# Shaping a minibinder against a Bacillota AAA family ATPase

Our target is an AAA family ATPase from Bacillota, or possibly one domain of it: MKRLILLGGPMGVGKTTAARCLNRLLPRSVMLDGDWCWMMDPFVVNEETKEMVLENITALLRNFLRCSQLDHVILSWVMDRPEIVQALLERLDRESFRLTHLSLVCSPQELRRRLEKDVAAGLREEEVIPRSLARLPLYAGAGGRLLPVDGLTPEETARQIARWVEEEG

We start from this 83-residue minibinder: GSSKENLENLIEWLKKKKDNADDKIFALFLEFFVYELGENGNNEEYYKEFKKLLEKYKKAKDEDKKKLRKKLIEKFDEIVKSQ

Predicted complex (target, then binder):
Amino acid sequence: MKRLILLGGPMGVGKTTAARCLNRLLPRSVMLDGDWCWMMDPFVVNEETKEMVLENITALLRNFLRCSQLDHVILSWVMDRPEIVQALLERLDRESFRLTHLSLVCSPQELRRRLEKDVAAGLREEEVIPRSLARLPLYAGAGGRLLPVDGLTPEETARQIARWVEEEG
Amino acid sequence: GSSKENLENLIEWLKKKKDNADDKIFALFLEFFVYELGENGNNEEYYKEFKKLLEKYKKAKDEDKKKLRKKLIEKFDEIVKSQ
């Protein structure tokens, strides 16, 4: 039975880097960064673009889940509300996979530190910092498990996720 | 959601999960609350008192943590209601 791994977390928490490490650890695996589906210029957020992005993400996930060469499908995406996860799962064949849902979280001081590092490297705009921090408490209600990553490297985070996947069977 | 609405949702979650939540997760979200108090510059006396109680919780033995969780949730609730 295939496994879909939904890896949530606020921008800057390191979920994409952890997902890349997890992709290298898990056999026969593929990774999708949901933010890739927002790489449009100009950046326009409305009901149409939200639906388009959701459909594109789920179309890719369906293709990965149907591929006989893949056993682990990893989605890295913010997913700070249970409605987002529900909307993804409604568009998938729930009988065709086991679900692992978790979100990476960290203290606000650590999240700010990580975001400031990204800004200094030119990877993010400074205005992202307060927006990401404001969304951190949403993960309490997002569903799935929470993995605190203060003091963890991306590799250590990925190893912990892999242990949880093994424990679930 | 607004910042205040997010805090109200967080305290509701903590109340529901207080006996079952992982200690690191519980402390992490209370650190977010301390962070919000410091950023808003309000209730400086509540901020200091709450921070001290949170540091005590983080160092406490497992047998004492349940009582301290209850105190932290009560203080959190008081501070949010005083706004």

The site is largely nonpolar. Target helices supply Pro108 and a stretch from Leu133 to Gly141, strands supply Val105, Leu146 and Pro148, and loops add Cys106 and Ser107. Arg81, Arg112 and Asp150 provide charges. The binder faces it with helices 1 and 2, and every binder residue we discuss is numbered below 40.

All structures and effects here come from comparing computed interfaces, and none is measured. Each design is compared with the reference, our best so far, and its edits are kept only if it improves on it.

## 1. F29L

We begin on helix 2, where Phe29 lies against the target's Pro137, Ala140 and Leu146. Leucine is expected to help, and this becomes the reference. Leu29 only grazes Ala140, Glu36 now meets Pro137, and Tyr35 loses its hydrogen bond to Arg112. These contacts hardly explain the gain; perhaps a smaller side chain lets the helix settle.

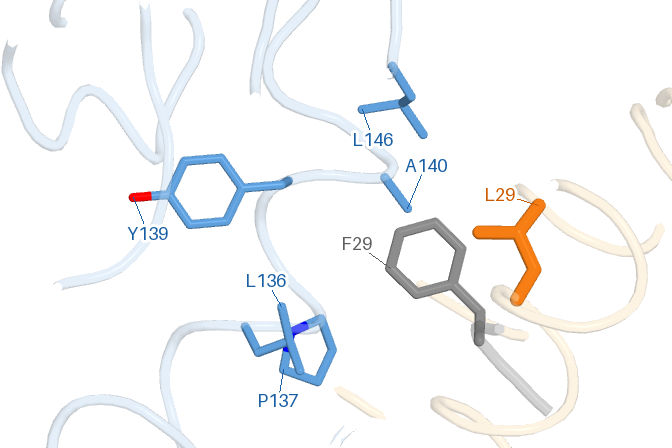
F29L near Pro137, Ala140 and Leu146, with the old side chain gray, the new one orange and target residues blue. Throughout, dashed lines are the polar contacts of just the one model drawn; the text goes by what most predictions agree on, which may be fewer bonds.

## 2. W13Y

On helix 1, Trp13 rests on the target's Ala140. Tyrosine brings a large predicted loss, with no reliable placement of the binder. Its hydroxyl may suit this nonpolar spot poorly.

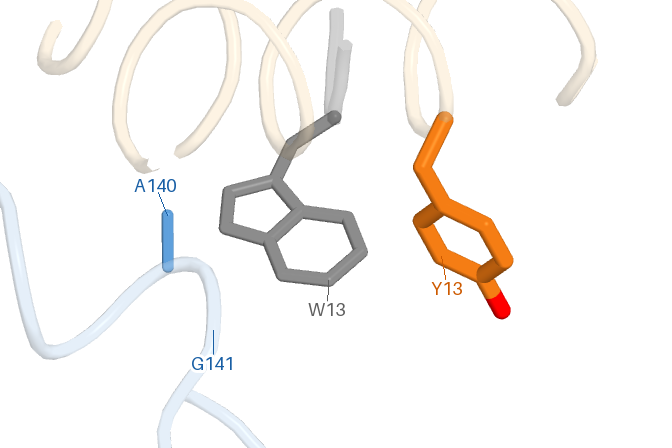
W13Y near target Ala140 and Gly141, with the variant laid onto the earlier design's pose.

## 3. N6F/K24Q/L29M

Asn6 hydrogen-bonds to the target backbone at Ala134, while Lys24 brushes Pro148 and Leu29 brushes Ala140. Changing all three is expected to hurt badly. The binding arrangement becomes uncertain, and we cannot single out one edit.

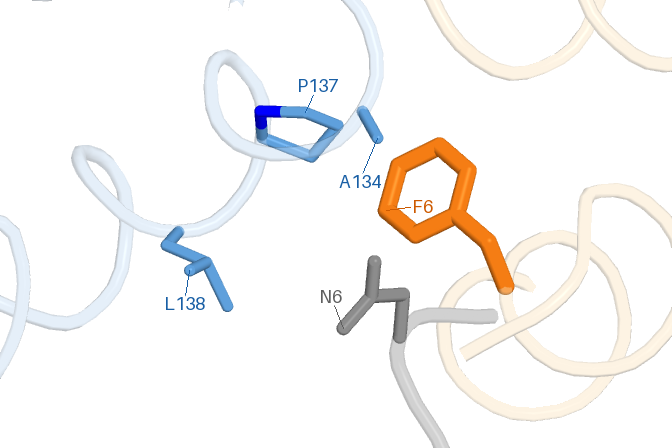
N6F near target Ala134, Pro137 and Leu138.

## 4. L28V

Leu28, on helix 2, covers the target's Val105, Cys106 and Ser107. Valine is predicted to be very harmful, leaving no dependable model of the complex. With these neighbors, it may be too short to reach that stretch.

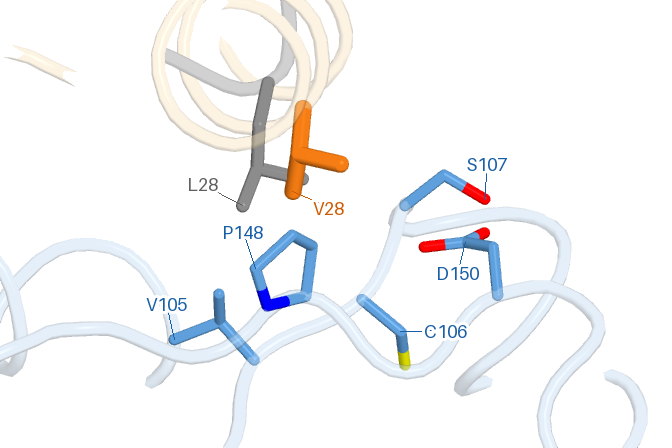
L28V near target Val105, Cys106 and Ser107.

## 5. L10F

Leu10, on helix 1, lightly touches the target's Pro137 and Ala140. Phenylalanine gives a predicted loss. The ring only skims Pro137, and Asn6 loses its hydrogen bond to Ala134, so the added bulk may shift the helix.

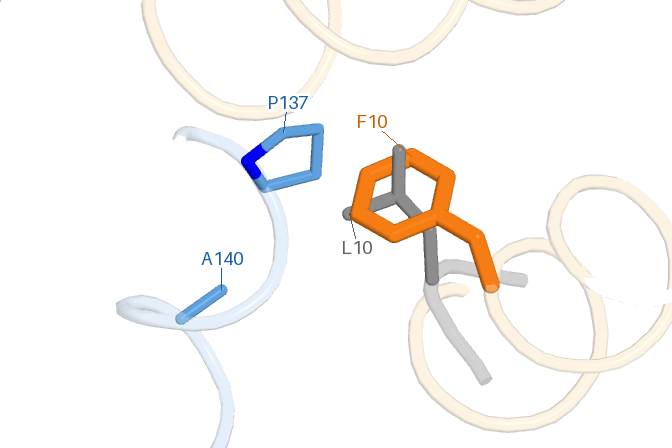
L10F beside target Pro137 and Ala140.

## 6. G1M

At the binder's tip, Gly1 just reaches the target's Arg81. Methionine is predicted to be harmless, but no improvement. It meets Leu138, while Lys24 settles on Pro148 and Phe32 on Val105. Contacts from a presumably mobile chain end may count for little.

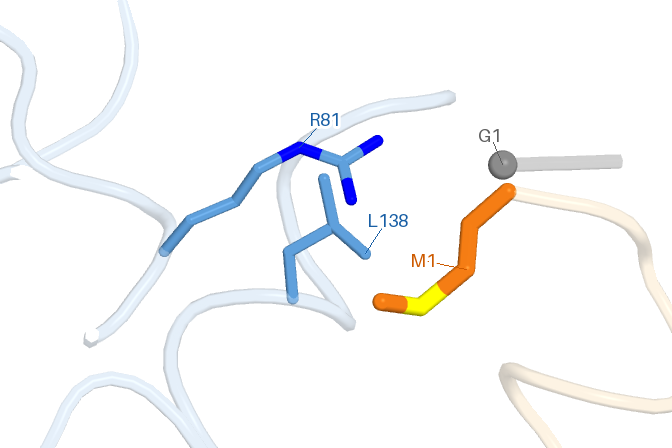
G1M near target Arg81 and Leu138.

## 7. N9I

Asn9, on helix 1, has no lasting contact with the target. Isoleucine is a predicted gain, so we carry it forward. Ile9 sits against Leu138, Glu5 forms a salt bridge with Arg81, Asn6 meets Pro137, and Phe32 reaches Cys106. Covering the target's leucine with a nonpolar side chain probably steadies this helix.

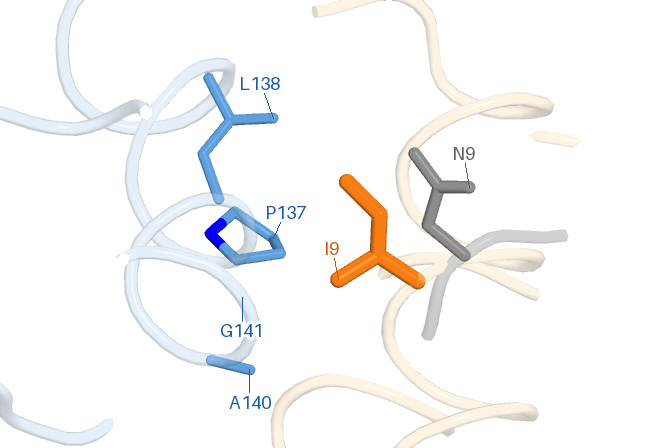
N9I near target Pro137, Leu138 and Ala140.

## 8. Y35L

Tyr35, farther along helix 2, leans on the target's Pro108. Leucine is expected to hurt considerably. It still touches Pro108, but helix 1 rearranges. Trp13 gains Gly141 and a hydrogen bond to the Ala140 backbone, while the Glu5 salt bridge and the Asn6–Pro137 and Ile9–Leu138 contacts disappear. An aromatic ring against proline may help orient the whole binder.

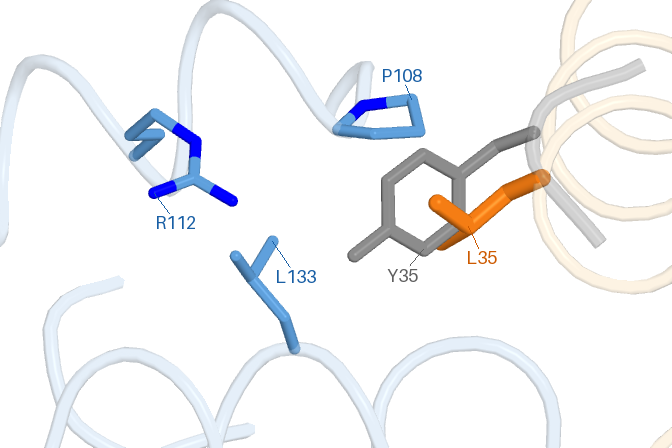
Y35L near target Pro108, Arg112 and Leu133.

## 9. L28V

We revisit Leu28 with Ile9 in place. It now spans the target's Val105, Cys106, Ser107 and Pro148. Valine is a large predicted loss, again without a trustworthy placement. The change on helix 1 apparently does not compensate for shortening this side chain.

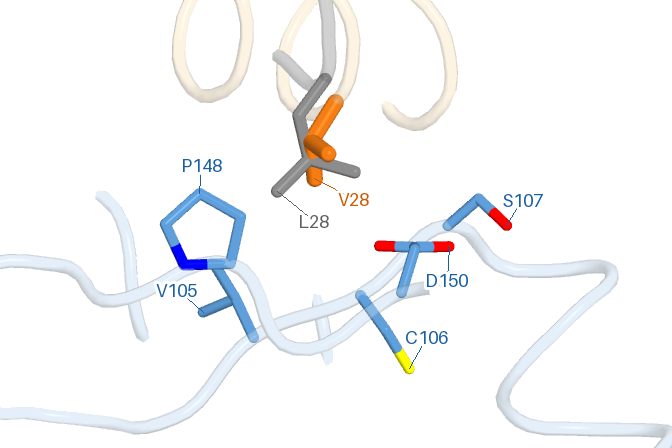
L28V near target Val105, Cys106, Ser107 and Pro148.

## 10. K4L

Lys4, early in helix 1, makes no consistent target contact. Leucine is predicted to be very harmful, and the binder's position becomes unclear. The contacts offer no explanation.

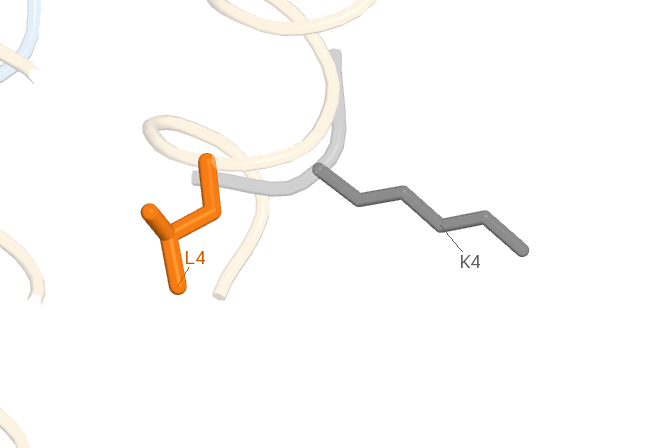
K4L, with no target residue close enough to draw.

## 11. L10V

Leu10 now rests on the target's Pro137. Valine is expected to hurt. It keeps that contact and Trp13 gains Gly141, but the Glu5–Arg81 bridge and the Phe32–Cys106 contact go. Leucine's shape may set the spacing between helix 1 and the target.

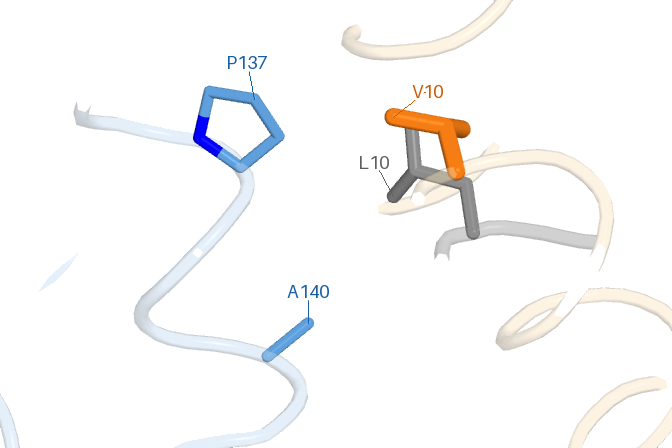
L10V beside target Pro137 and Ala140.

## 12. I25T/L28V/F32I

These edits share one face of helix 2. Ile25 contacts the target's Leu146 and Pro148; Leu28 covers Val105 through Ser107, plus Pro148; and Phe32 touches Cys106, Pro108, Leu136 and Pro137. Together they give a large predicted gain and become the reference.

Thr25 keeps Pro148, Val28 keeps Cys106 and Pro148, and Ile32 keeps all its position's partners except Cys106. Trp13 and Leu29 now reach Leu146, and Lys24 hydrogen-bonds to the Asp150 backbone, although Glu36 leaves Pro137.

Notice that L28V alone was a predicted loss twice. Shrinking three neighbors together may let the helix sit closer, where shrinking one leaves a gap. The credit belongs to the combination.

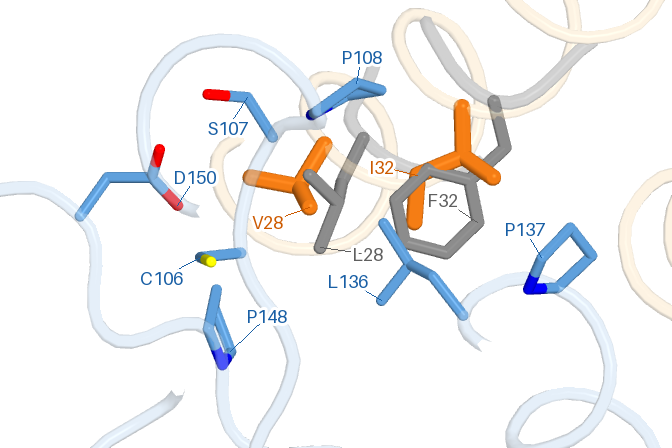
F32I and L28V near target Cys106, Pro108, Leu136, Pro137 and Pro148.

## 13. W13F/K17E/E39K

Trp13 lies on the target's Ala140 and Leu146, while Lys17 and Glu39 have no regular partners there. The trio is predicted to be neutral. Phe13 keeps both contacts, Glu17 stays clear, Lys39 grazes Leu133 and Ala134, and Asn6 loses its hydrogen bond. A ring without a hydroxyl seems adequate at 13, at least in this combination.

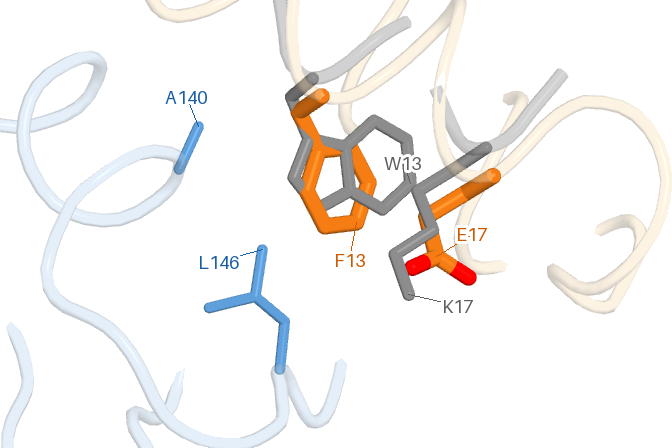
W13F and K17E, with target Ala140 and Leu146.

## 14. E5Q

Glu5 forms the salt bridge with the target's Arg81. Glutamine is expected to make little difference. It holds no steady contact, which suggests that the bridge contributes little.

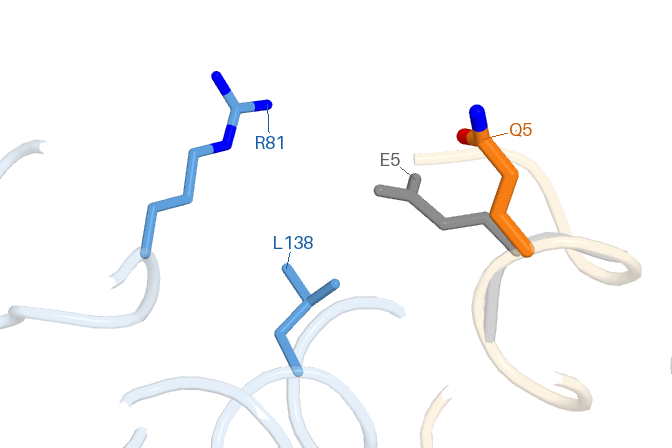
E5Q near target Arg81 and Leu138.

## 15. T25N

Thr25 sits against the target's Pro148. Asparagine brings a large predicted loss. It keeps Pro148, touches Leu146 and even hydrogen-bonds to that residue's backbone, but Ile9 loses its contact with Ala140. The more polar amide may be costly to bury here, or may tilt the binder.

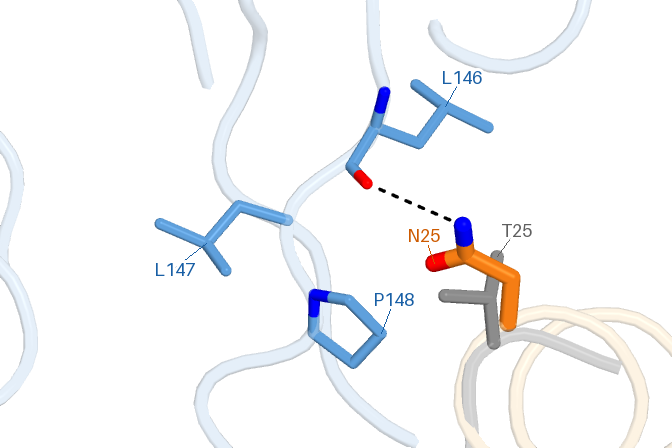
T25N beside target Leu146, Leu147 and Pro148.

## 16. I11A

Ile11, on helix 1, has no stable target contact. Alanine is predicted to be harmless, without being helpful. It makes no contact either, so this position probably matters little to the interface.

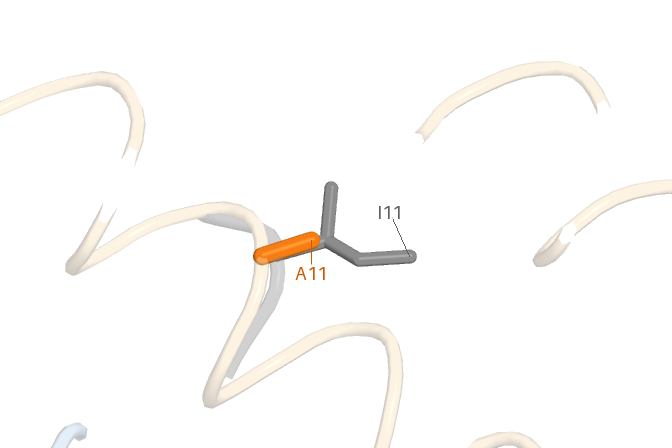
I11A, with no target residue within drawing range.

## 17. K24R

Lys24 lies along the target's Pro148 and Asp150, hydrogen-bonding to the latter's backbone. Arginine gives no clear predicted change. It keeps Pro148 and that bond, though it no longer lies against Asp150, and Asn6 loses its bond to Ala134. Either long, positive side chain seems to serve.

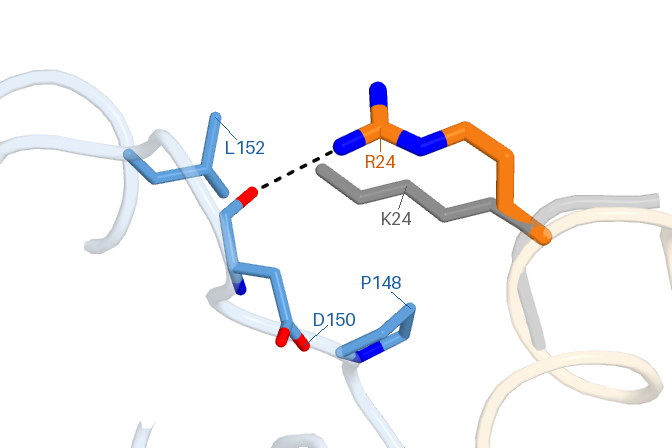
K24R near target Pro148, Asp150 and Leu152.

## 18. L10F

We return to Leu10, still on the target's Pro137, now with helix 2 remodeled. Phenylalanine is predicted to be harmful. It touches Pro137 and Ala140, and Leu29 gains Ala140, but Trp13 loses Leu146 and Asn6 loses its hydrogen bond. The ring may push its neighbors out of position.

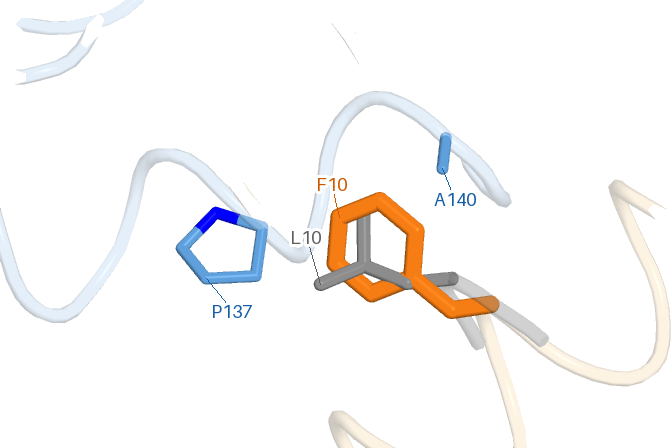
L10F next to target Pro137 and Ala140.

## What this target wants

Our best is design 12, which carries N9I/I25T/L28V/F29L/F32I. It is a large predicted gain over the start, with a confidently modeled interface.

Its sequence is: GSSKENLEILIEWLKKKKDNADDKTFAVLLEIFVYELGENGNNEEYYKEFKKLLEKYKKAKDEDKKKLRKKLIEKFDEIVKSQ

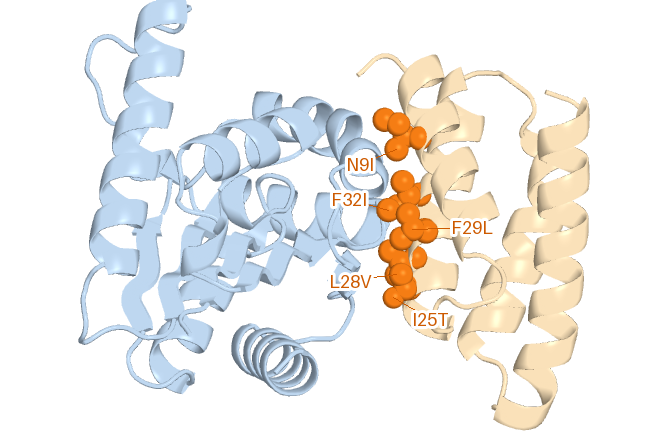
The final complex, with the target pale blue, the binder pale orange and side chains that differ from the start as orange spheres.

The predictions favor a closely fitted, mostly nonpolar face. On helix 1, that means isoleucine at 9 against the target's Leu138 and Ala140, leucine at 10 against Pro137, and a large nonpolar ring at 13 over Ala140 and Leu146.

On helix 2, they favor compact, branched side chains introduced together: Thr25, Val28 and Ile32, covering the target's Pro148, Cys106, Pro108, Leu136 and Pro137. Leu29 meets Leu146, while Tyr35 rests on Pro108 and hydrogen-bonds to Arg112. Lysine or arginine at 24 reaches the Asp150 backbone. The Glu5 salt bridge and Asn6 hydrogen bond appear dispensable.

The predictions argue against phenylalanine or valine at 10, tyrosine at 13, asparagine at 25, leucine at 4 or 35, and shortening Leu28 alone. Here, how neighboring side chains fit together seems to matter more than adding contacts.